Side-chain edits in a minibinder against the ECs1072 family phage-associated protein

The target is the ECs1072 family phage-associated protein from Enterobacterales.

Target sequence: MEISLSKYYGLFTNTYNNVLKTLKLEAHEISWRSDKQNYLSERTLNIFKLDLLLFGYKQENDPHRLILKGKNALVSYLVNNKKIPFGDAKNITLADALILLSGELRELKVSDEIMSQLKQGDFNFNDYHSLEFVFQYPGYQDDEWDPDLWDKRLLK

Starting minibinder, 91 residues: SEKEAEVKKAYDIAAALKKVKDDESASDLKKFQDAVKIVEDNADVFFPDESVEAGLQRMRDLYEENKQSARSIIAFYVRRAFLVIDEVEDQ

This is the structural model for those sequences.
Amino acid sequence: MEISLSKYYGLFTNTYNNVLKTLKLEAHEISWRSDKQNYLSERTLNIFKLDLLLFGYKQENDPHRLILKGKNALVSYLVNNKKIPFGDAKNITLADALILLSGELRELKVSDEIMSQLKQGDFNFNDYHSLEFVFQYPGYQDDEWDPDLWDKRLLK
Amino acid sequence: SEKEAEVKKAYDIAAALKKVKDDESASDLKKFQDAVKIVEDNADVFFPDESVEAGLQRMRDLYEENKQSARSIIAFYVRRAFLVIDEVEDQ
Repeated sequence: MEISLSKYYGLFTNTYNNVLKTLKLEAHEISWRSDKQNYLSERTLNIFKLDLLLFGYKQENDPHRLILKGKNALVSYLVNNKKIPFGDAKNITLADALILLSGELRELKVSDEIMSQLKQGDFNFNDYHSLEFVFQYPGYQDDEWDPDLWDKRLLK
Repeated sequence: SEKEAEVKKAYDIAAALKKVKDDESASDLKKFQDAVKIVEDNADVFFPDESVEAGLQRMRDLYEENKQSARSIIAFYVRRAFLVIDEVEDQ
């Protein structure tokens, strides 16, 4: 399946808005190229990478979504690839899932074309995160992630 | 096609806004004023469901009341133009 760059931009933006809503922030409160913008963009990118990882996993293992829809894909991935017992994986939070998958997500390469589209649309991604924002904001919360988003937007 | 023309228009709007944002010779106020003109001239893209006057007032509120820099406001509208591309292509 080939996904257009504008579709990736929309998917990223939807997650970014979920992050902002969860953290009780308005988009207009976030200054261009600020450390806060960088933090929020990078926080969003980790969830975007999770969606990218799981969408690929679903396309390979259950392309018709008979079993691996929504959070089930995450549960299956954790059981099979991280050896997490099913009962623990079934109830896992977004925060804990990202901890368990941090290595995979760090190594996941979002294509240069996708990253360019995001940057041309004025999302900013620097290596720098202010430790201030790491301690100021809570860890990842489940409401930041819609596990059905990519299937709803991409599957017809 | 009509869809391709709408996509090109949105990219052109974004490029015009980015040129204003990146102009190192322009003051913050001039950047804001130029950006307002671009948004007004393309109000059909940015304010399809409201009056142009209401939409522009919200833009001015960002600058005047919320104390946002011109570059931050312009970036917000660049992102909105990129979302329009997704919306047009999703139709």

All structures and binding outcomes here are computed predictions, and none has been measured.

The first variant carries p.Gln68Tyr, in the binder loop leading into helix 4, where Gln68 hydrogen bonds to the backbone of target His28. It ranks far worse than the starting design, which remains the running best. The variant has no reliable bound pose, so its contacts cannot be read. One possibility is that an aromatic ring is too bulky for a loop lying this close to the target's backbone.

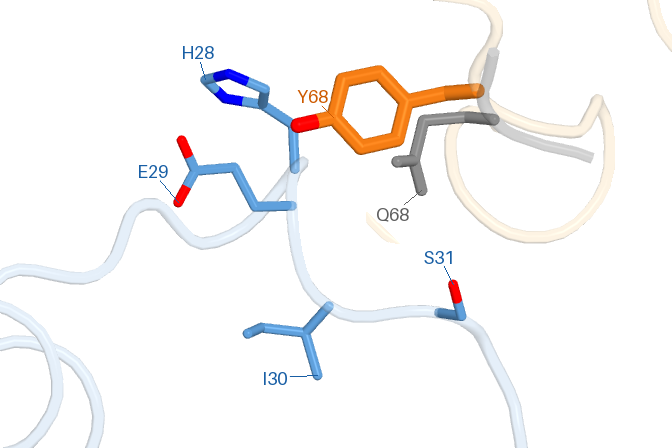
The p.Gln68Tyr edit near target His28, Ile30 and Ser31, with the old side chain gray, the new one orange and target residues blue. Here and below, any dashes link polar atoms that lie close in one sampled model; the text follows the consensus of the predictions, so the two can differ.

Next is p.Asp86Gln in helix 4. Binder Asp86 rests against target Ser6 and forms a salt bridge with target Arg153. Computed binding goes down sharply, and the binder's placement becomes uncertain. Glutamine can still hydrogen bond, but it is longer and neutral, so losing the charge opposite the arginine is a likely cause.

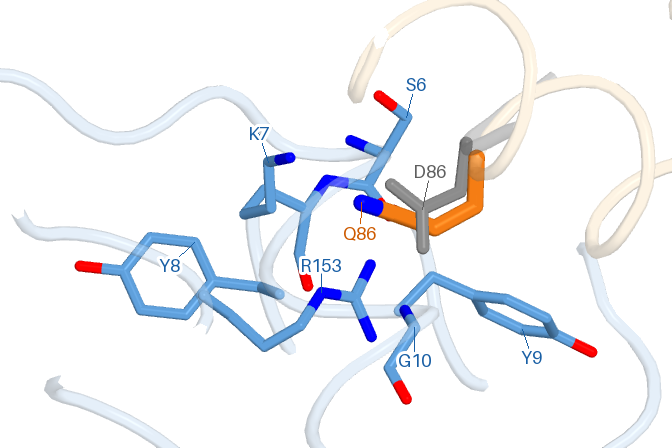
The p.Asp86Gln edit overlaid on the earlier pose, with target Ser6, Lys7 and Arg153.

One position earlier, p.Ile85Pro replaces a helix 4 residue that also touches target Ser6. This is predicted to be very damaging, and no dependable complex emerges. Proline lacks the amide hydrogen needed for helical hydrogen bonding, so it probably distorts the stretch that presents binder Asp86, Glu89 and Asp90 to the target.

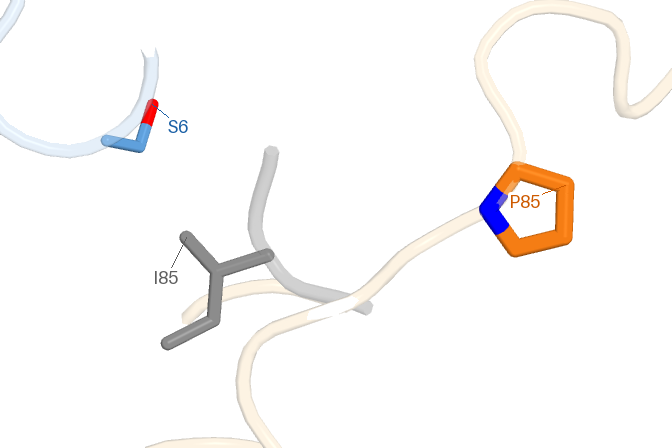
The p.Ile85Pro edit overlaid on the earlier pose, beside target Ser6.

The edit p.Arg79Glu reverses a charge in the middle of helix 4, where the arginine lies against target Asp122 and Phe123. The variant is far inferior by the score. It has no trustworthy pose to inspect, but glutamate would plausibly give up the arginine's reach while bringing a negative charge close to the target's aspartate.

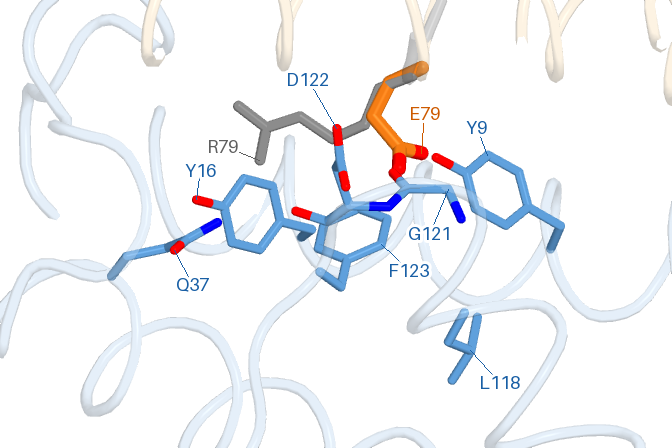
The p.Arg79Glu edit overlaid on the earlier pose, with target Tyr16, Asp122 and Phe123.

The next variant combines p.Leu62Phe in helix 3 with p.Leu83Tyr in helix 4. Binder Leu62 touches target His28, while binder Leu83 sits against target Tyr9 and Thr13. Together the edits are expected to reduce affinity greatly, and the binding mode is left unresolved. Both put a larger, rigid ring in place of leucine, so crowding is a reasonable guess, though neither edit can be blamed individually.

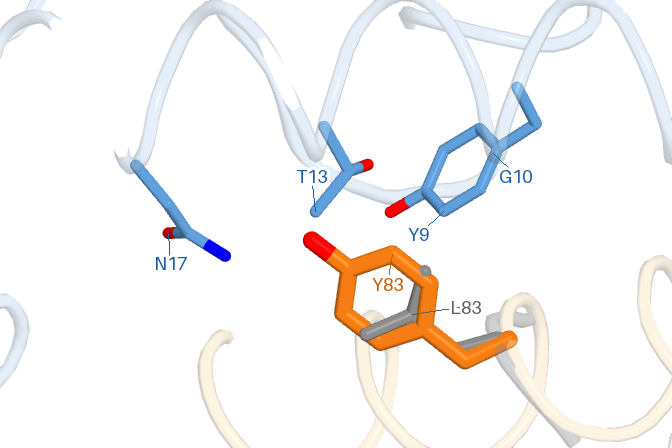
The p.Leu83Tyr edit overlaid on the earlier pose, with target Tyr9, Gly10 and Thr13.

With p.Asp86Leu, the helix 4 aspartate next to target Ser6 and Arg153 becomes a hydrophobic residue of similar shape. It ranks far below the running best and cannot be placed on the target with confidence. Since a polar and a nonpolar neutral replacement both fare badly, the carboxylate itself seems to matter.

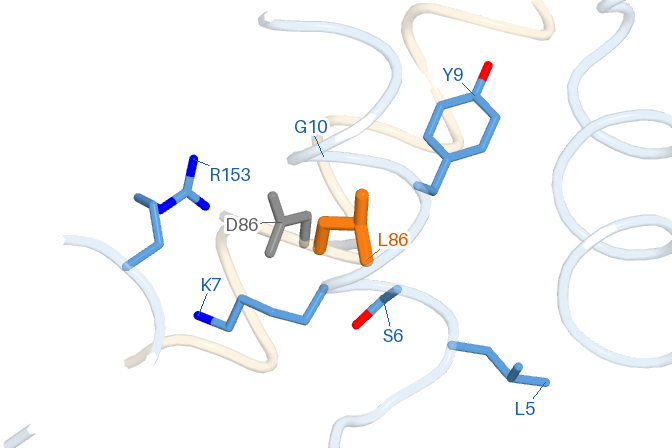
The p.Asp86Leu edit overlaid on the earlier pose, with target Ser6, Lys7 and Arg153.

The edit p.Ala75Met lengthens a small helix 4 side chain that contacts target Trp32 and Asp122. Computed binding drops steeply. No convincing pose results, so contacts do not explain the loss. The result speaks only to methionine among the binder residues that surround it in this variant.

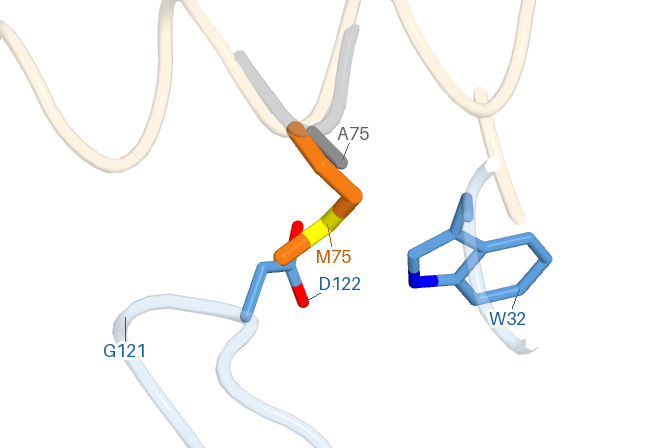
The p.Ala75Met edit overlaid on the earlier pose, with target Trp32, Gly121 and Asp122.

In helix 1, p.Lys21Arg exchanges one positive residue for another. Binder Lys21 leans on target Trp32 and forms a salt bridge with target Asp122. The edit is expected to enhance affinity greatly, and this variant becomes the running best. Arginine keeps the same partners, so any explanation probably lies in the quality of those contacts. Its flat guanidinium group is well suited to lying against an indole ring while hydrogen bonding to a carboxylate.

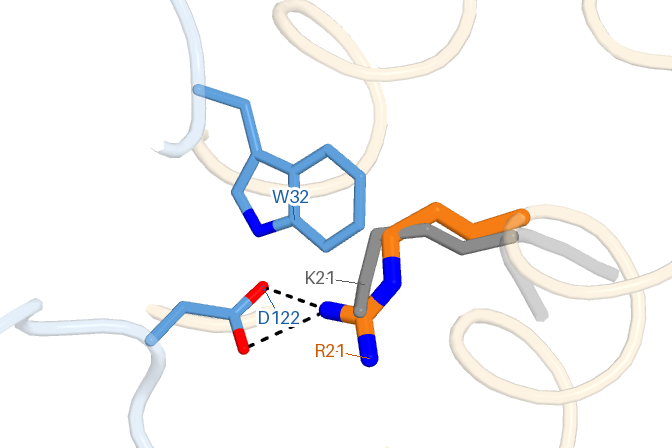
The p.Lys21Arg edit with target Trp32 and Asp122.

With binder Arg21 carried forward, p.Asp86Leu comes up again, replacing the aspartate that touches target Ser6 and pairs with target Arg153. It is predicted to be severely damaging, and again the pose is uncertain. The gain in helix 1 apparently cannot make up for removing this charge at another part of the interface.

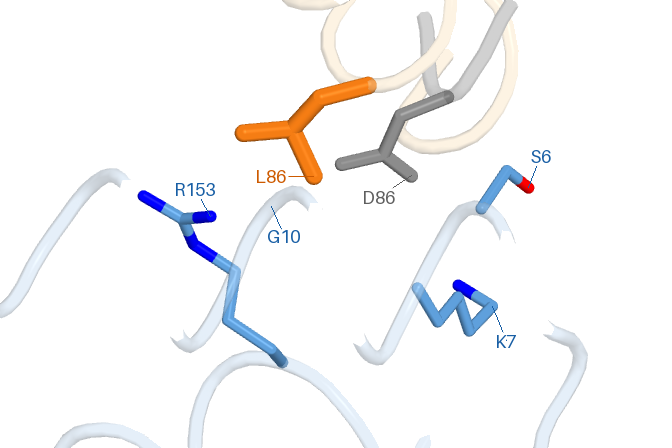
The p.Asp86Leu edit with target Ser6, Lys7, Gly10 and Arg153.

The edit p.Val78Tyr falls in helix 4, where valine fits against target Gly121 and Asp122. By the score, the variant is much inferior to the running best, and it yields no credible complex. Glycine lets a partner approach the target's main chain closely, so there may be room here for valine but too little for a tyrosine ring.

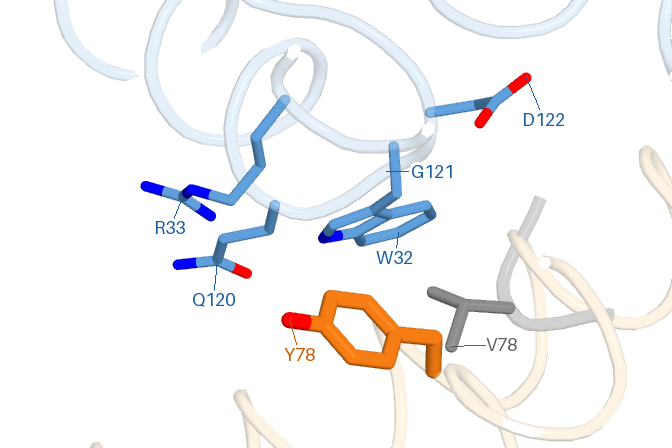
The p.Val78Tyr edit with target Trp32, Gln120, Gly121 and Asp122.

Next comes p.Arg79Phe in helix 4. In the running best, binder Arg79 lies along target Asp122 and Phe123 and also hydrogen bonds to that aspartate's backbone. Computed binding goes down a long way, with no well-defined pose. Phenylalanine offers a packing surface but, like glutamate, no positive charge or side-chain hydrogen bond donor. The arginine's polar tip is therefore likely to be important.

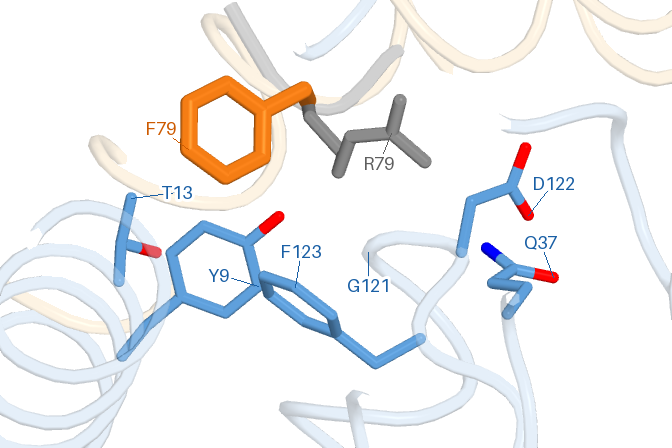
The p.Arg79Phe edit overlaid on the earlier pose, with target Tyr9, Asp122 and Phe123.

In helix 1, p.Tyr11Phe removes the hydroxyl from a tyrosine that hydrogen bonds to target Gln117. The variant ranks worse. The new phenylalanine makes no lasting contact with the target, which suggests that this position contributes through its hydroxyl, with the ring serving to hold that group within reach.

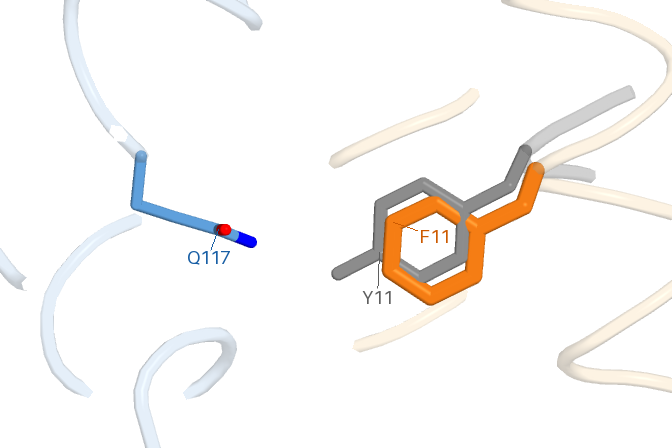
The p.Tyr11Phe edit beside target Gln117.

The edit p.Phe82Gln changes a helix 4 residue nestled among target Tyr9, Gln117, Gln120 and Gly121. It is expected to reduce affinity substantially, and no reliable binding mode is found. A flexible polar amide probably cannot fill the space that the broad, nonpolar ring occupies between these target residues.

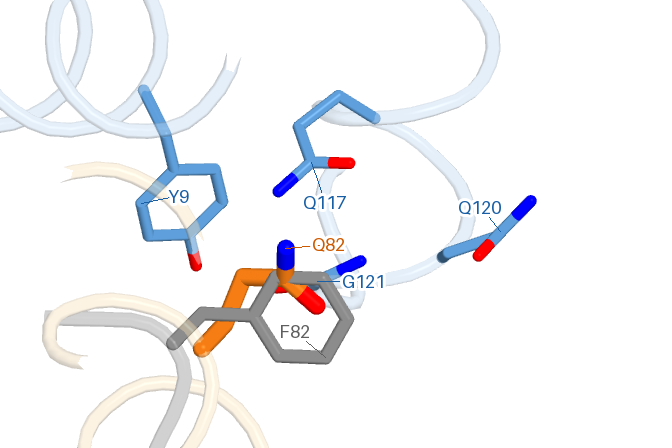
The p.Phe82Gln edit overlaid on the earlier pose, with target Tyr9, Gln117, Gln120 and Gly121.

Two helix 4 edits come together in p.Ser72Leu and p.Ile85Thr. Binder Ser72 hydrogen bonds to the backbone of target Trp32, and binder Ile85 touches target Ser6. The pair ranks far worse and leaves the binder's position in doubt. Leucine cannot make the serine's side-chain hydrogen bond, while threonine is less hydrophobic than isoleucine and less favorable in a helix. Either change, or both, could be responsible.

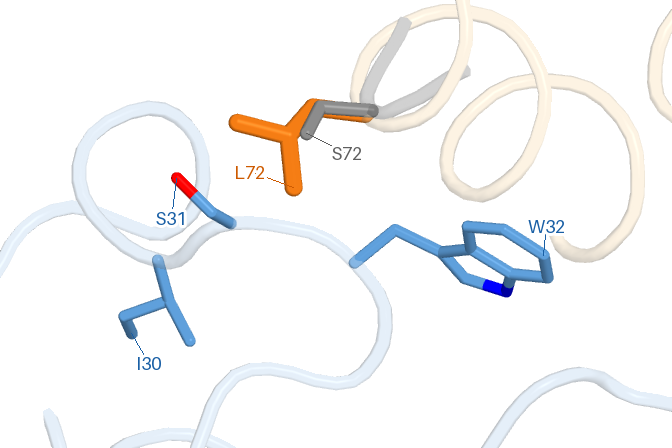
The p.Ser72Leu edit overlaid on the earlier pose, with target Ile30, Ser31 and Trp32.

The edit p.Ala75Met is now made on the running best, whose helix 4 alanine still contacts target Trp32 and Asp122. Computed binding goes up, and the edit is carried forward. Methionine keeps both partners and reaches target Gln37. Elsewhere, binder Phe76 gains contact with target His28, and binder Arg79 gains a hydrogen bond to target Tyr16.

The same edit is predicted to be very damaging in the starting design, and the two backgrounds differ only at binder position 21. Positions 21 and 75 share the same target partners, so the arginine may hold that patch in an arrangement that accommodates methionine.

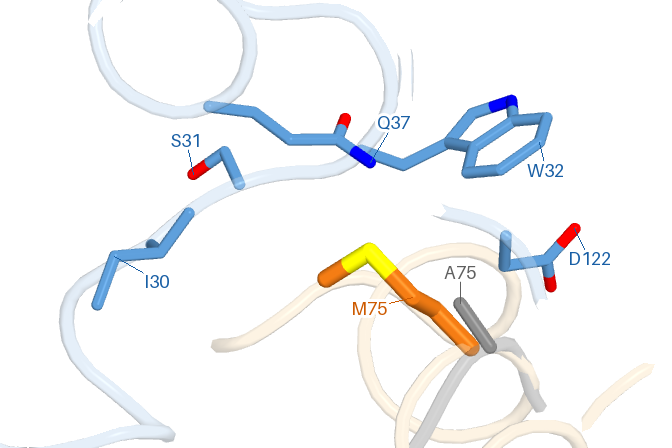
The p.Ala75Met edit with target Trp32, Gln37 and Asp122.

With p.Ile85Met, the branched helix 4 side chain beside target Ser6 becomes an unbranched one. This is predicted to be tolerated, ranking about the same, and the running best keeps isoleucine. Methionine only grazes target Ser6 and Gln117. Binder Tyr11 shifts its hydrogen bond from target Gln117 to Gln120, which binder Lys18 now also rests against. Position 85 seems able to accept another hydrophobic residue that suits a helix.

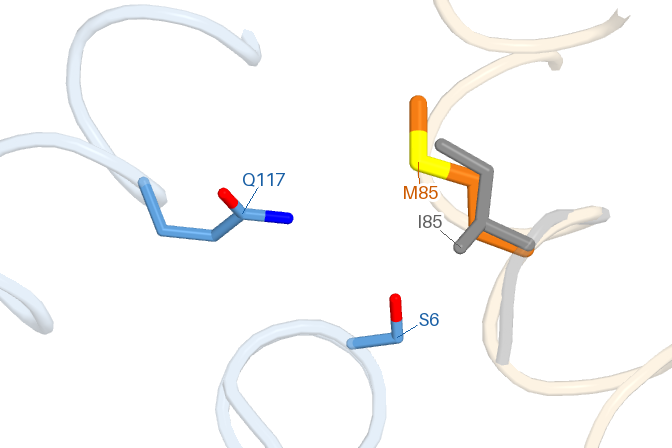
The p.Ile85Met edit with target Ser6 and Gln117.

The next variant pairs p.Gln68Ala in the loop with p.Phe76Leu in helix 4. Binder Gln68 hydrogen bonds to the backbone of target His28, and binder Phe76 lies against target Ala27 and His28. The combination is superior by the score and becomes the running best.

Alanine only brushes target His28, while leucine keeps both of the phenylalanine's partners. Binder Lys67 gains contact with target His28, and binder Met75 loses contact with target Gln37. Smaller side chains may let this region settle more comfortably, but the credit cannot be assigned to either edit. The glutamine's hydrogen bond appears dispensable here, consistent with bulk being the trouble with tyrosine at that position.

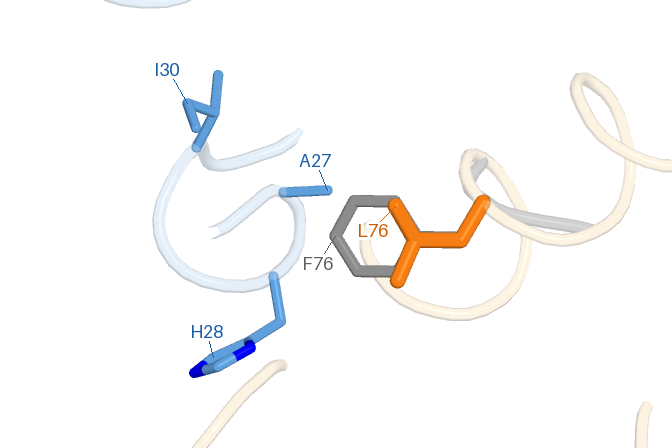
The p.Phe76Leu edit with target Ala27, His28 and Ile30.

The edit p.Ser72Asp puts a charge early in helix 4, where serine hydrogen bonds to the backbone of target Trp32. Computed binding is essentially unchanged, so serine stays. Aspartate also bonds to that backbone and touches target Ser31, while binder Lys67 loses its contact with target His28. Either short polar residue seems able to do the job.

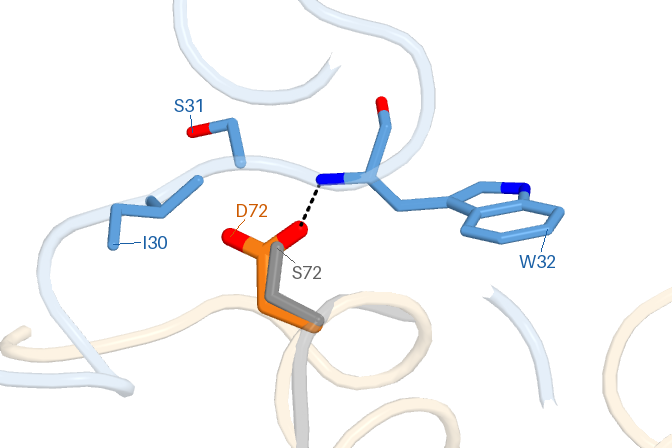
The p.Ser72Asp edit with target Ile30, Ser31 and Trp32.

The best design overall carries p.Lys21Arg, p.Gln68Ala, p.Ala75Met and p.Phe76Leu. It ranks far better than the start, and its interface is predicted with confidence.

Final sequence: SEKEAEVKKAYDIAAALKKVRDDESASDLKKFQDAVKIVEDNADVFFPDESVEAGLQRMRDLYEENKASARSIIMLYVRRAFLVIDEVEDQ

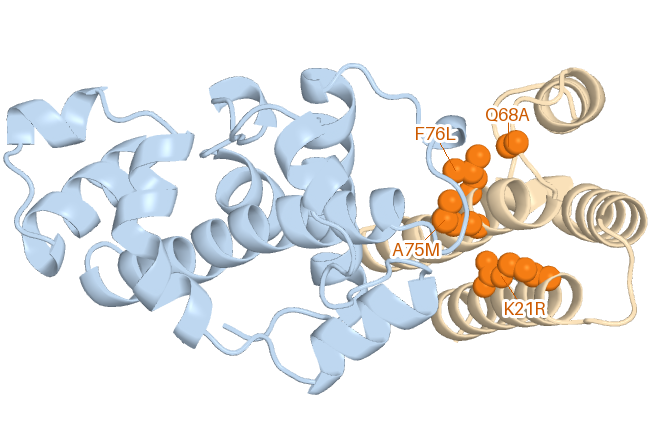
The whole final complex, with the target pale blue, the binder pale orange and the side chains that differ from the start as orange spheres.

Against this target, the predictions favor an interface carried by binder helix 4 and supported by helix 1. Around target Trp32 and Asp122, they favor arginine at binder positions 21 and 79, with methionine at 75 preferred only alongside Arg21. Binder Phe82 supplies a ring between target Tyr9 and Gly121, and compact Val78 suits the close approach beside it. Toward the end of helix 4, the predictions favor negative charge: binder Asp86 and Asp90 pair with target Lys7 and Arg153 in the final model, though only position 86 is tested by an edit.

Elsewhere on the binder, the favored choices are a tyrosine hydroxyl at 11, a short hydrogen-bonding residue at 72, isoleucine or methionine at 85, and Ala68 with Leu76 as a pair near target His28. The predictions argue against neutralizing 86, putting glutamate or phenylalanine at 79, glutamine at 82, tyrosine at 68 or 78, or proline at 85. Aromatic rings at 62 and 83, and Leu72 with Thr85, are disfavored as combinations, with their individual effects unknown.